A surface that combines several arginines with an exposed aspartate and small nonpolar patches poses an awkward chemical problem: a binder must accommodate both signs of charge while paying to strip water from each. Such a site, formed by strands and adjoining loops of a DUF6968 domain-containing protein from Myxococcia, was the target of an antibody Fv. All structures were computed, and every verdict on binding was a prediction drawn from a modelled interface rather than a measurement.

Target sequence: MKGAIASVEIFVAEAGTTEGQRRRLTLTVTAPDRADDGGGWMCRVALADLHRPTAVTGLDSVSALGAAIAQARAWLDALDAQGATLFRDRKGESRFQLE

Starting Fv: VH: EVQLVESGGGLIQPGGSLRLSCAASGLTLSSNDMSWVRQAPGKGLEWVSVIDVGGNTYYADSVKGRFTISRDNSKNTLYLQMNSLRAEDTAVYYCAREAQPLKSWGQGTLVTVSS VL: DIQMTQSPSSLSASVGDRVTITCQASQDGLVGANWYQQKPGKAPKLLIYDADDLETGVPSRFSGSGSGTDFTFTISSLQPEDIATYYCQQSDWDTVTFGQGTRLEIK

Here is the predicted structure of the unmutated complex.
Amino acid sequence: MKGAIASVEIFVAEAGTTEGQRRRLTLTVTAPDRADDGGGWMCRVALADLHRPTAVTGLDSVSALGAAIAQARAWLDALDAQGATLFRDRKGESRFQLE
Amino acid sequence: EVQLVESGGGLIQPGGSLRLSCAASGLTLSSNDMSWVRQAPGKGLEWVSVIDVGGNTYYADSVKGRFTISRDNSKNTLYLQMNSLRAEDTAVYYCAREAQPLKSWGQGTLVTVSS
Amino acid sequence: DIQMTQSPSSLSASVGDRVTITCQASQDGLVGANWYQQKPGKAPKLLIYDADDLETGVPSRFSGSGSGTDFTFTISSLQPEDIATYYCQQSDWDTVTFGQGTRLEIK
């Protein structure tokens, strides 16, 4: 994993999908860095194969990181609201939740 | 099944304006990031612009200030307004769904900028 | 902005050969490179995403690997229908960048 300080693979069974083949998503988050506009800190988060990389901001590095995790949670919540089921493995033996 | 159909290409003189459309079916534009990518004849792929689900827009430096990406969610249609066109803007223009990779692509519409 | 340097620019190989194309990013990205096939007169088609994951319906002879700034695309046993131009690509929050392309021909 490049540029990332944290990552996890998530396997998705979308609505109408039965057993067998689950699609891999990869959640990644980078180290926070100073924003170019001098307005605080920026953190990047992506959910590969669902969402392009997104920049989020905070007043300090911890807040920027927290905003990135909140963005990831919003993406996963939206997927769940669409009826998808999330797993830690491709076979669907362990459910995934972002705490 | 996702389908993306570009339209609005044609021949235009330098300095002119043109608006491209991308009609989507099987895909809801309000829930997806969408990009325009172009390809000059015989050349490689060049990203042009993206609009994300939040409405933020980003542009390649070569088109910044001249092109505007937008969408109409009620018509499920993506647009690219191209102003101050130059010969180097001659290309086939594709729309694509961006989900980190560019997953679904239209068939493209040709824009020719020539005197 | 990330720049993607792809090599070689063209390649000629025989059916059954192992084909390797490389792509180097100018800086670490958030996500792995994606790989596309484009046949003449057609839109590009996604083959590999996030460095090494195979898109649904893509034959298993195609694979990807790499991390950081260095990515590799491999065709394990070249088939006649693989004549195409291949592109790598990477996204950041404000940009999308393609490699220059590799034209693959069959001897």
């Amino acid at each position: 994993m490049k540029g990332a300080i944290a990552s996890v693979e998530i396997f998705v069974a979308e609505a109408g999908t039965t057993e067998g083949q689950r699609r891999r998503l990869t959640l990644t988050v980078t180290a926070p860095d100073r924003a170019d506009d001098g307005g605080g800190w920026m953190c990047r988060v992506a959910l590969a194969d669902l969402h392009r990389p997104t920049a989020v901001t905070g007043l300090d590095s911890v807040s920027a990181l927290g905003a990135a995790i909140a963005q990831a949670r919003a993406w996963l919540d939206a997927l769940d609201a669409q009826g998808a089921t999330l797993f830690r493995d491709r076979k669907g033996e362990s459910r995934f939740q972002l705490e | 099944e996702v389908q993306l159909v570009e339209s609005g290409g044609g021949l235009i003189q330098p300095g002119g304006s043109l608006r491209l459309s991308c009609a989507a079916s099987g895909l809801t534009l309000s829930s997806n990031d969408m990009s325009w990518v172009r390809q000059a004849p015989g050349k490689g792929l060049e990203w042009v612009s993206v609009i994300d689900v939040g409405g933020n827009t980003y542009y390649a430096d070569s088109v910044k200030g001249r092109f505007t990406i937008s969408r109409d969610n009620s018509k499920n249609t993506l647009y690219l307004q191209m102003n101050s066109l130059r010969a180097e803007d001659t290309a086939v223009y594709y729309c694509a769904r961006e989900a980190q990779p560019l997953k679904s692509w239209g068939q493209g519409t040709l824009v020719t900028v020539s005197s | 902005d990330i720049q993607m340097t792809q090599s070689p620019s063209s390649l000629s190989a025989s059916v059954g050969d192992r084909v390797t194309i490389t792509c180097q990013a100018s800086q670490d990205g958030l996500v792995g490179a994606n790989w596309y096939q484009q046949k003449p007169g057609k839109a590009p088609k996604l083959l590999i995403y996030d460095a090494d994951d195979l898109e649904t319906g893509v034959p298993s002879r195609f694979s990807g690997s790499g991390s950081g700034t260095d990515f590799t695309f491999t065709i394990s046993s070249l088939q006649p229908e693989d004549i195409a131009t291949y592109y790598c690509q990477q996204s950041d929050w404000d940009t999308v960048t393609f490699g220059q392309g590799t034209r693959l021909e069959i001897k």

Numbering ran sequentially along each chain, not by an antibody convention. Binder residues are identified as heavy-chain or light-chain, and all others belong to the target. Each mutant was built from, and compared with, the best design so far, termed the incumbent.

The first mutation, light-chain Asp53→Phe, replaced a CDR-L2 residue that formed salt bridges with Arg24 and Arg90. It was predicted to be beneficial and was carried forward. The ring lay against both arginines and Phe11, suggesting that aromatic contact with these long, flat-ended side chains could compensate for lost charge pairing.

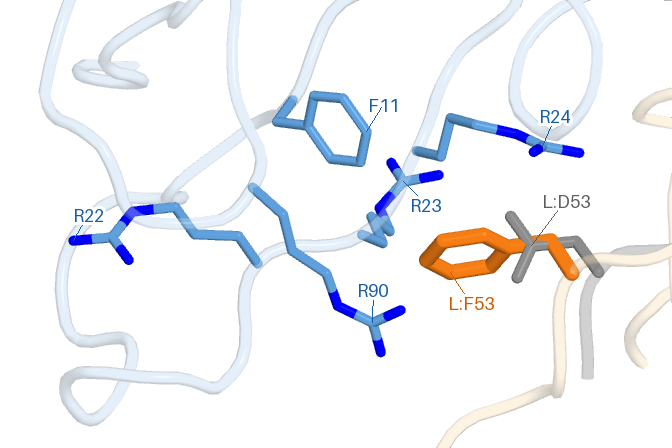
Light-chain Asp53→Phe is shown with Phe11, Arg24 and Arg90, with the old side chain gray, the new one orange and target residues blue. In every panel, a dashed line is a polar contact in that particular model; the text counts only contacts that most of the models share.

Heavy-chain Gln100→Ser was combined with light-chain Tyr49→Lys. The CDR-H3 glutamine had touched Ala48, Arg52 and Pro53 and bonded backbone to backbone with Asp49; the framework tyrosine had hydrogen-bonded to Asp49 and the Arg24 backbone. Predicted to be beneficial, this mutant became the incumbent. The serine kept the backbone bond, while the lysine formed a salt bridge with Asp49, a plausible but unisolated source of the gain.

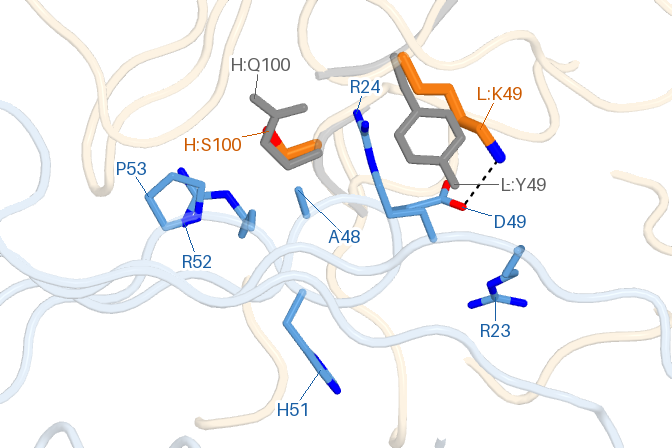
Heavy-chain Gln100→Ser and light-chain Tyr49→Lys are shown with Arg24, Asp49, Arg52 and Pro53.

The next mutant carried heavy-chain Arg97→Leu and Glu98→Tyr with light-chain Asp92→Asn. The original residues had respectively grazed Leu50, rested against Arg52, and paired with Arg44. The combination was predicted to be deleterious. The leucine made no steady contact, the tyrosine turned to Arg23 and Leu50, and the asparagine lost the salt bridge. Heavy-chain Ala99 also lost its backbone bonds to Asp49 and Leu50, suggesting a displaced CDR-H3.

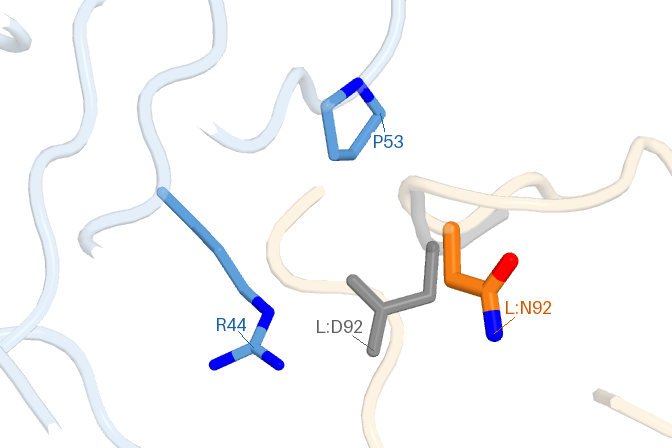
Light-chain Asp92→Asn is shown with Arg44 and Pro53.

Light-chain Asp50→Asn removed the charge from a residue that paired with Arg24, hydrogen-bonded to Thr26 and touched Ala48. The predicted effect was neutral, and the incumbent stood. The amide retained these partners without the salt bridge, so shape and hydrogen bonding apparently sufficed.

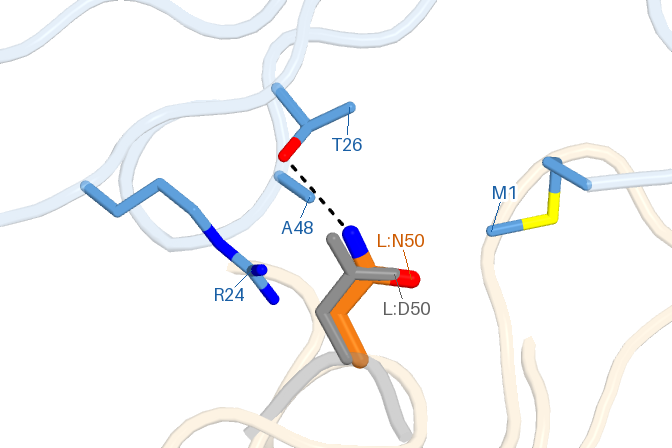
Light-chain Asp50→Asn is shown with Arg24, Thr26 and Ala48.

In light-chain Phe53→Ile, a branched aliphatic group replaced the ring that now lay against Arg23, Arg24 and Arg90. This was predicted to be deleterious. Isoleucine reached only Arg24, probably because it offered the arginines neither an aromatic face nor a complementary charge.

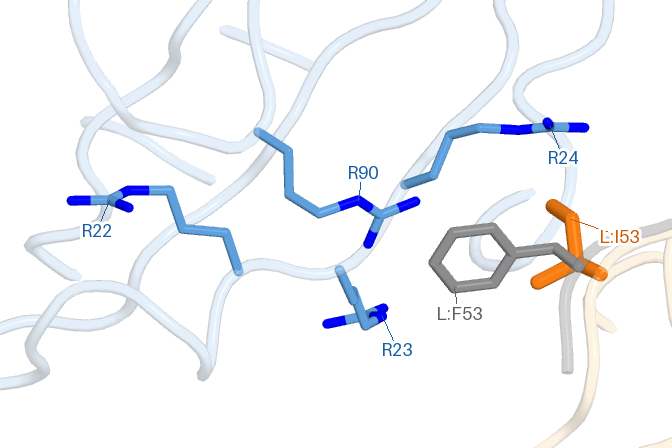
Light-chain Phe53→Ile is shown with Arg23, Arg24 and Arg90.

Heavy-chain Val50→Gln altered a CDR-H2 residue that rested against Arg52. The prediction was strongly deleterious. Although glutamine hydrogen-bonded to Arg52, heavy-chain Asp33 and Glu98 lost their packing against that arginine, and heavy-chain Ala99 lost its backbone bond to Asp49. The longer side chain seemed to gain one bond by disturbing the surrounding pocket.

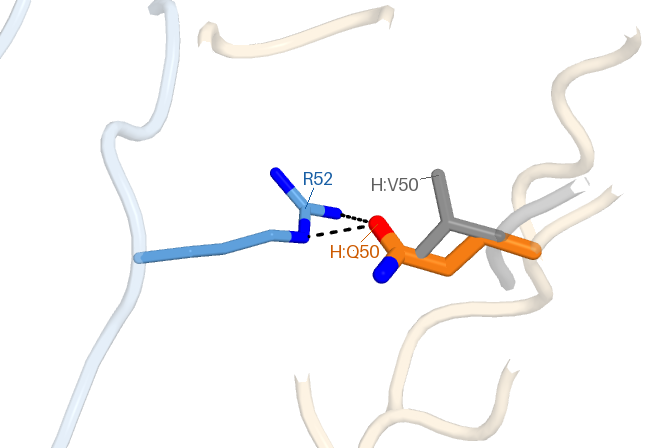
Heavy-chain Val50→Gln is shown with Arg52.

Heavy-chain Glu98→Trp, another change beside Arg52, accompanied light-chain Ser91→Leu and Trp93→Gly in CDR-L3. The serine had touched Pro53, and the original tryptophan had covered Met42, Arg44, Thr54 and Ala55. Together they were predicted to be strongly deleterious. Glycine left that patch largely bare, while both enlarged side chains met Arg52, which lost its contact with heavy-chain Val50. Lost coverage and crowding could both have contributed.

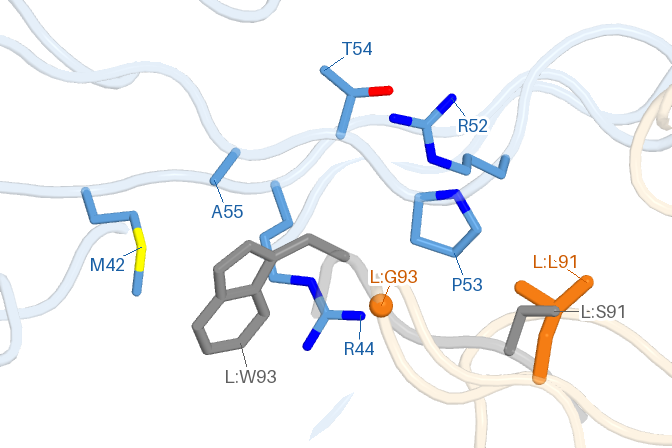
Light-chain Trp93→Gly and Ser91→Leu are shown with Met42, Arg44, Arg52, Pro53, Thr54 and Ala55.

Heavy-chain Ser100→His and light-chain Lys49→Asp changed two partners of Asp49, bound through the backbone and a salt bridge respectively. A strongly deleterious effect was predicted. The backbone bond disappeared, the new carboxylate faced a like charge, and several heavy-chain contacts with Arg52 were lost. Repulsion was a likely cause, although the histidine's bulk may have shared responsibility.

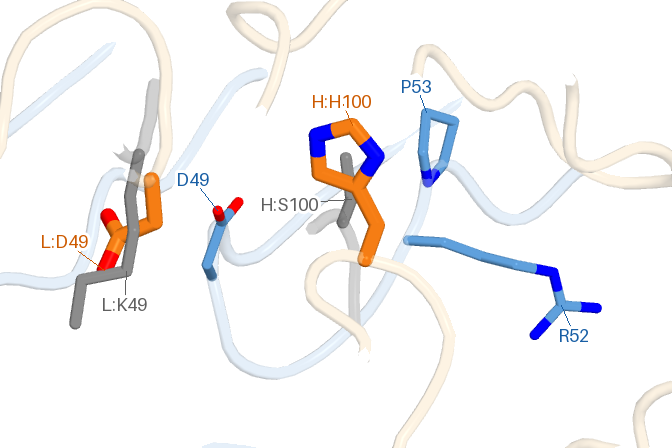
Heavy-chain Ser100→His and light-chain Lys49→Asp are shown with Asp49, Arg52 and Pro53.

Light-chain Gln27→Tyr replaced a CDR-L1 residue hydrogen-bonded to the Met1 backbone. It was predicted to be neutral and was not retained. The ring leaned on Met1 instead, apparently exchanging one peripheral contact for another of similar worth.

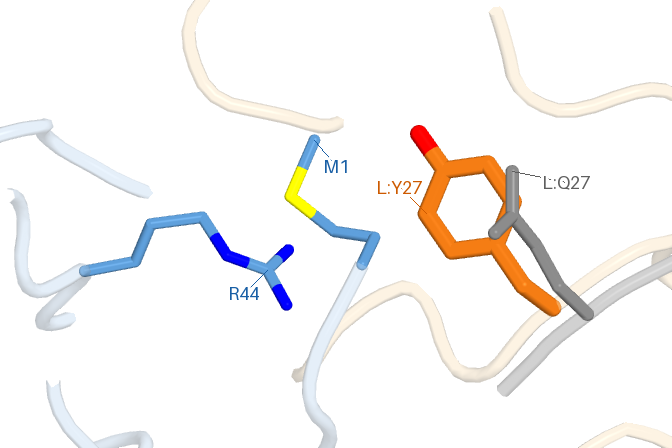
Light-chain Gln27→Tyr is shown with Met1 and Arg44.

Heavy-chain Glu98→Asp and Ala99→Gly were then joined with light-chain Phe53→Asp. The glutamate had lain against Arg52, the alanine had touched Leu50 and bonded to the Asp49 and Leu50 backbone, and the ring had contacted Arg23, Arg24 and Arg90. This mutant was predicted to be beneficial and replaced the incumbent. Heavy-chain Asp98 formed a salt bridge with Arg52, which also gained hydrogen bonds from heavy-chain Asp33 and light-chain Thr95. Glycine preserved the backbone bonds, and light-chain Asp53 recovered its salt bridges. Since phenylalanine had earlier outperformed that aspartate, the gain may have come from a closer fit of the trimmed CDR-H3, although no mutation was isolated.

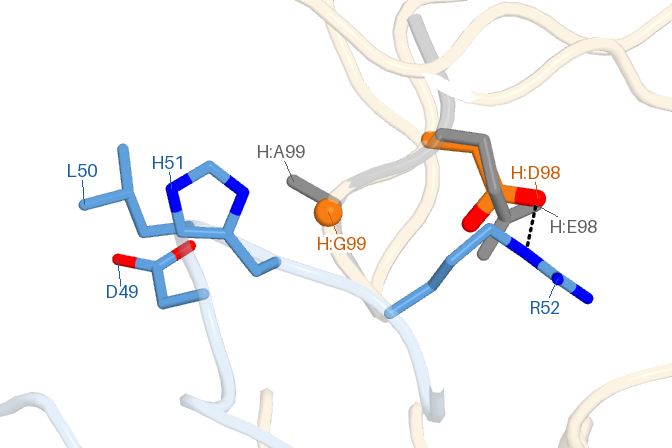
Heavy-chain Ala99→Gly and Glu98→Asp are shown with Asp49, Leu50 and Arg52.

Light-chain Leu30→Met and Trp93→Phe varied two broadly contacting residues. The leucine had spanned Thr28, Thr30, Arg44, Val45, Ala46 and Pro53, and the tryptophan the patch around Met42. The pair was predicted to be neutral, leaving the incumbent in place. Both replacements covered essentially the same surfaces, suggesting that comparable nonpolar bulk was enough.

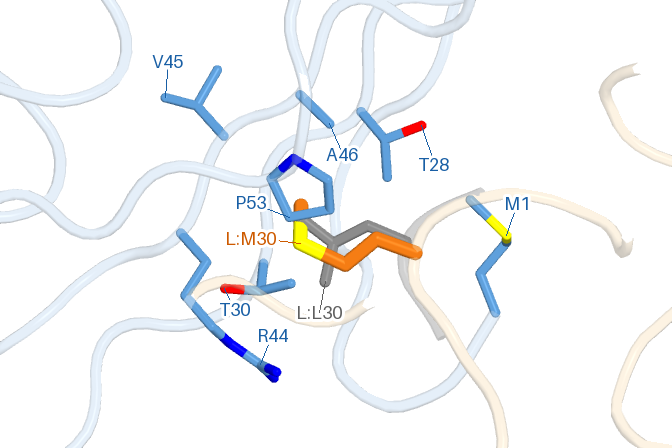
Light-chain Leu30→Met is shown with Thr28, Thr30, Arg44, Val45, Ala46 and Pro53.

Heavy-chain Asp98→Glu and light-chain Lys49→Tyr restored starting residues at positions then paired with Arg52 and Asp49 respectively. The double reversion was predicted to be strongly deleterious. Glutamate kept a salt bridge with Arg52, but tyrosine could not form one with Asp49, and heavy-chain Gly99 and Ser100 lost their backbone bonds to that residue. Weaker anchoring of Asp49 was the likeliest explanation.

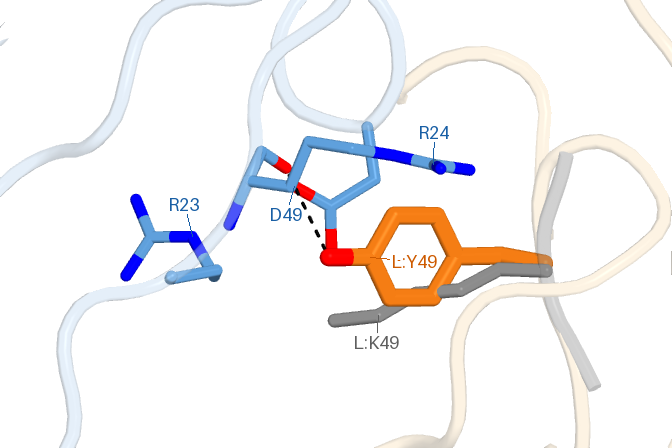
Light-chain Lys49→Tyr is shown with Arg23, Arg24 and Asp49.

Heavy-chain Asp98→Thr, again at the partner of Arg52, was paired with light-chain Gly29→Ser, at a position without steady target contact. The predicted outcome was deleterious. Threonine scarcely reached Arg52, and serine found no partner. Heavy-chain Asp33 took over the salt bridge but gave up its backbone contact, and heavy-chain Gly99 lost its bond to Asp49, suggesting that the substitute pairing held the loop less well.

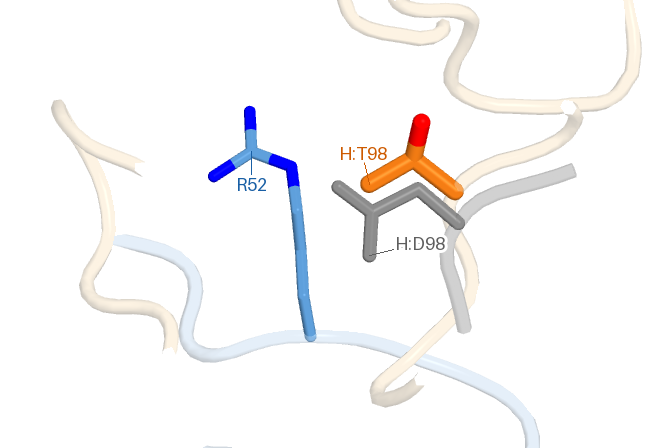
Heavy-chain Asp98→Thr is shown with Arg52.

Light-chain Asp52→Asn removed one of the CDR-L2 carboxylates paired with Arg24. Predicted to be neutral, it was set aside. A hydrogen bond replaced the salt bridge, and the neighbouring aspartates presumably supplied enough charge.

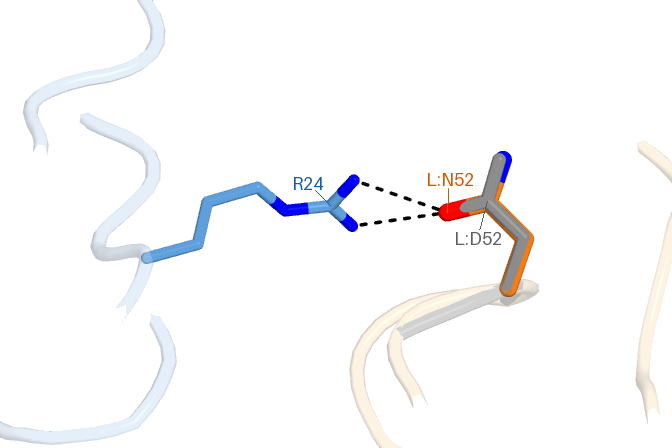
Light-chain Asp52→Asn is shown with Arg24.

Another mutant combined light-chain Gln27→Leu, Asp53→Glu and Ser91→Val. The glutamine had no steady contact in this incumbent, the aspartate bridged Arg24 and Arg90, and the serine touched Pro53. These mutations were together predicted to be deleterious. Leucine remained unengaged and valine still met Pro53, but glutamate kept only the Arg90 salt bridge, and light-chain Thr95 lost its bond to Arg52. Neither loss clearly explained the result, since similar ones had been tolerated.

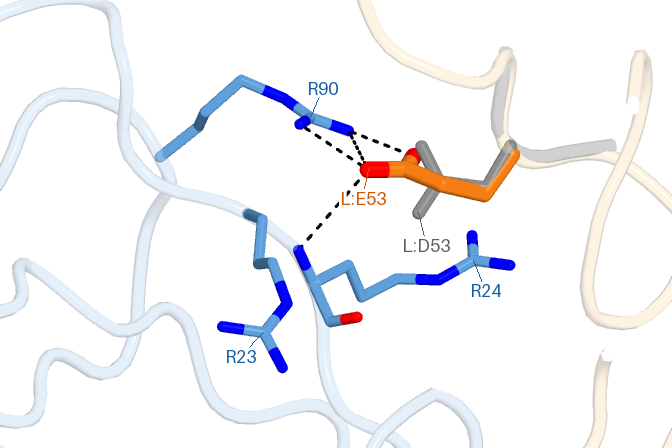
Light-chain Asp53→Glu is shown with Arg23, Arg24 and Arg90.

Light-chain Leu30→Gln and Asp92→Ser altered the leucine lying across the strands and the aspartate paired with Arg44. The prediction was neutral, and the incumbent remained. Glutamine kept much of the packing and added hydrogen bonds to Thr28 and the Arg44 backbone, while serine retained a backbone bond to Arg52. Either the lost salt bridge mattered little or the new bonds offset it.

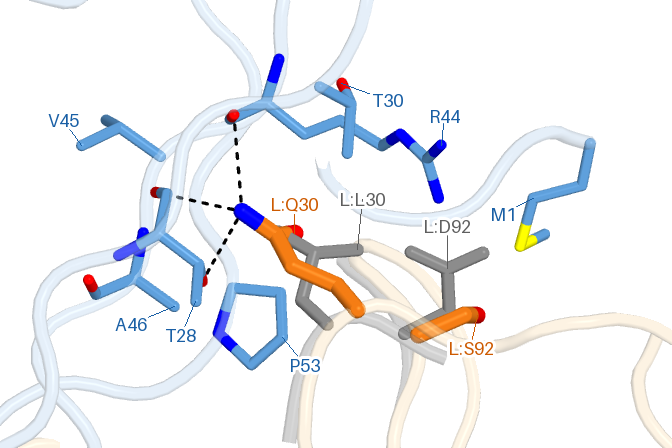
Light-chain Leu30→Gln and Asp92→Ser are shown with Thr28, Thr30, Arg44 and Ala46.

Light-chain Asp28→Trp, Ser91→Trp and Thr95→Tyr introduced aromatic rings at positions that had, respectively, lacked steady contact, touched Pro53, and bonded through the backbone to Arg52. This mutant was predicted to be deleterious. The tryptophans reached Lys2 and Gly3, and Arg52 and Pro53, but the tyrosine only brushed Arg52. Light-chain Asp92 lost Arg44, and heavy-chain Asp33 lost its bond to the Arg52 backbone, consistent with crowding around CDR-L3.

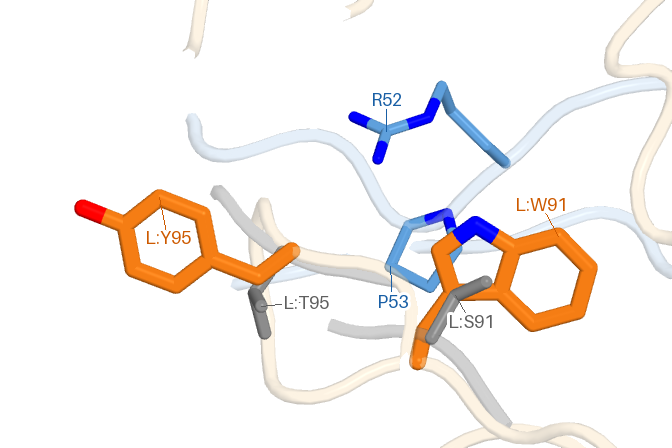
Light-chain Ser91→Trp and Thr95→Tyr are shown with Arg52 and Pro53.

The best design overall therefore carried heavy-chain Glu98→Asp, Ala99→Gly and Gln100→Ser with light-chain Tyr49→Lys, light-chain position 53 having returned to aspartate. It was predicted to bind far better than the starting Fv, and its interface was modelled with confidence.

Final Fv: VH: EVQLVESGGGLIQPGGSLRLSCAASGLTLSSNDMSWVRQAPGKGLEWVSVIDVGGNTYYADSVKGRFTISRDNSKNTLYLQMNSLRAEDTAVYYCARDGSPLKSWGQGTLVTVSS VL: DIQMTQSPSSLSASVGDRVTITCQASQDGLVGANWYQQKPGKAPKLLIKDADDLETGVPSRFSGSGSGTDFTFTISSLQPEDIATYYCQQSDWDTVTFGQGTRLEIK

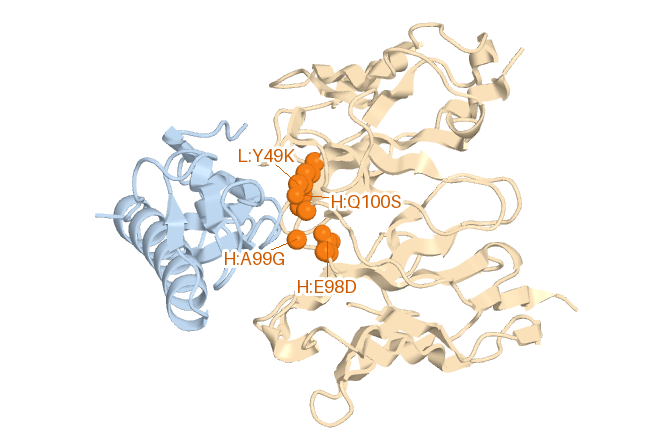
The final complex is shown with the target pale blue, the binder pale orange and side chains differing from the start as orange spheres.

The predictions favoured, above all, a close hold on the target loop from Asp49 to Pro53. This meant small residues at heavy-chain 99 and 100 bonding to its backbone, lysine at light-chain 49 opposite Asp49, and heavy-chain Asp33, Val50 and Asp98 enclosing Arg52. On the strands, they supported a large aromatic side chain at light-chain 93 and a leucine-sized one, not necessarily nonpolar, at light-chain 30. Light-chain 53 suited phenylalanine or aspartate, either able to engage both Arg24 and Arg90, whereas the charge at light-chain 50 or 52 was individually dispensable. The predictions disfavoured mutants with an acid facing Asp49, isoleucine at light-chain 53, a bare Met42 patch, or added bulk around Arg52, and above all those that broke the backbone bonds between CDR-H3 and the target loop.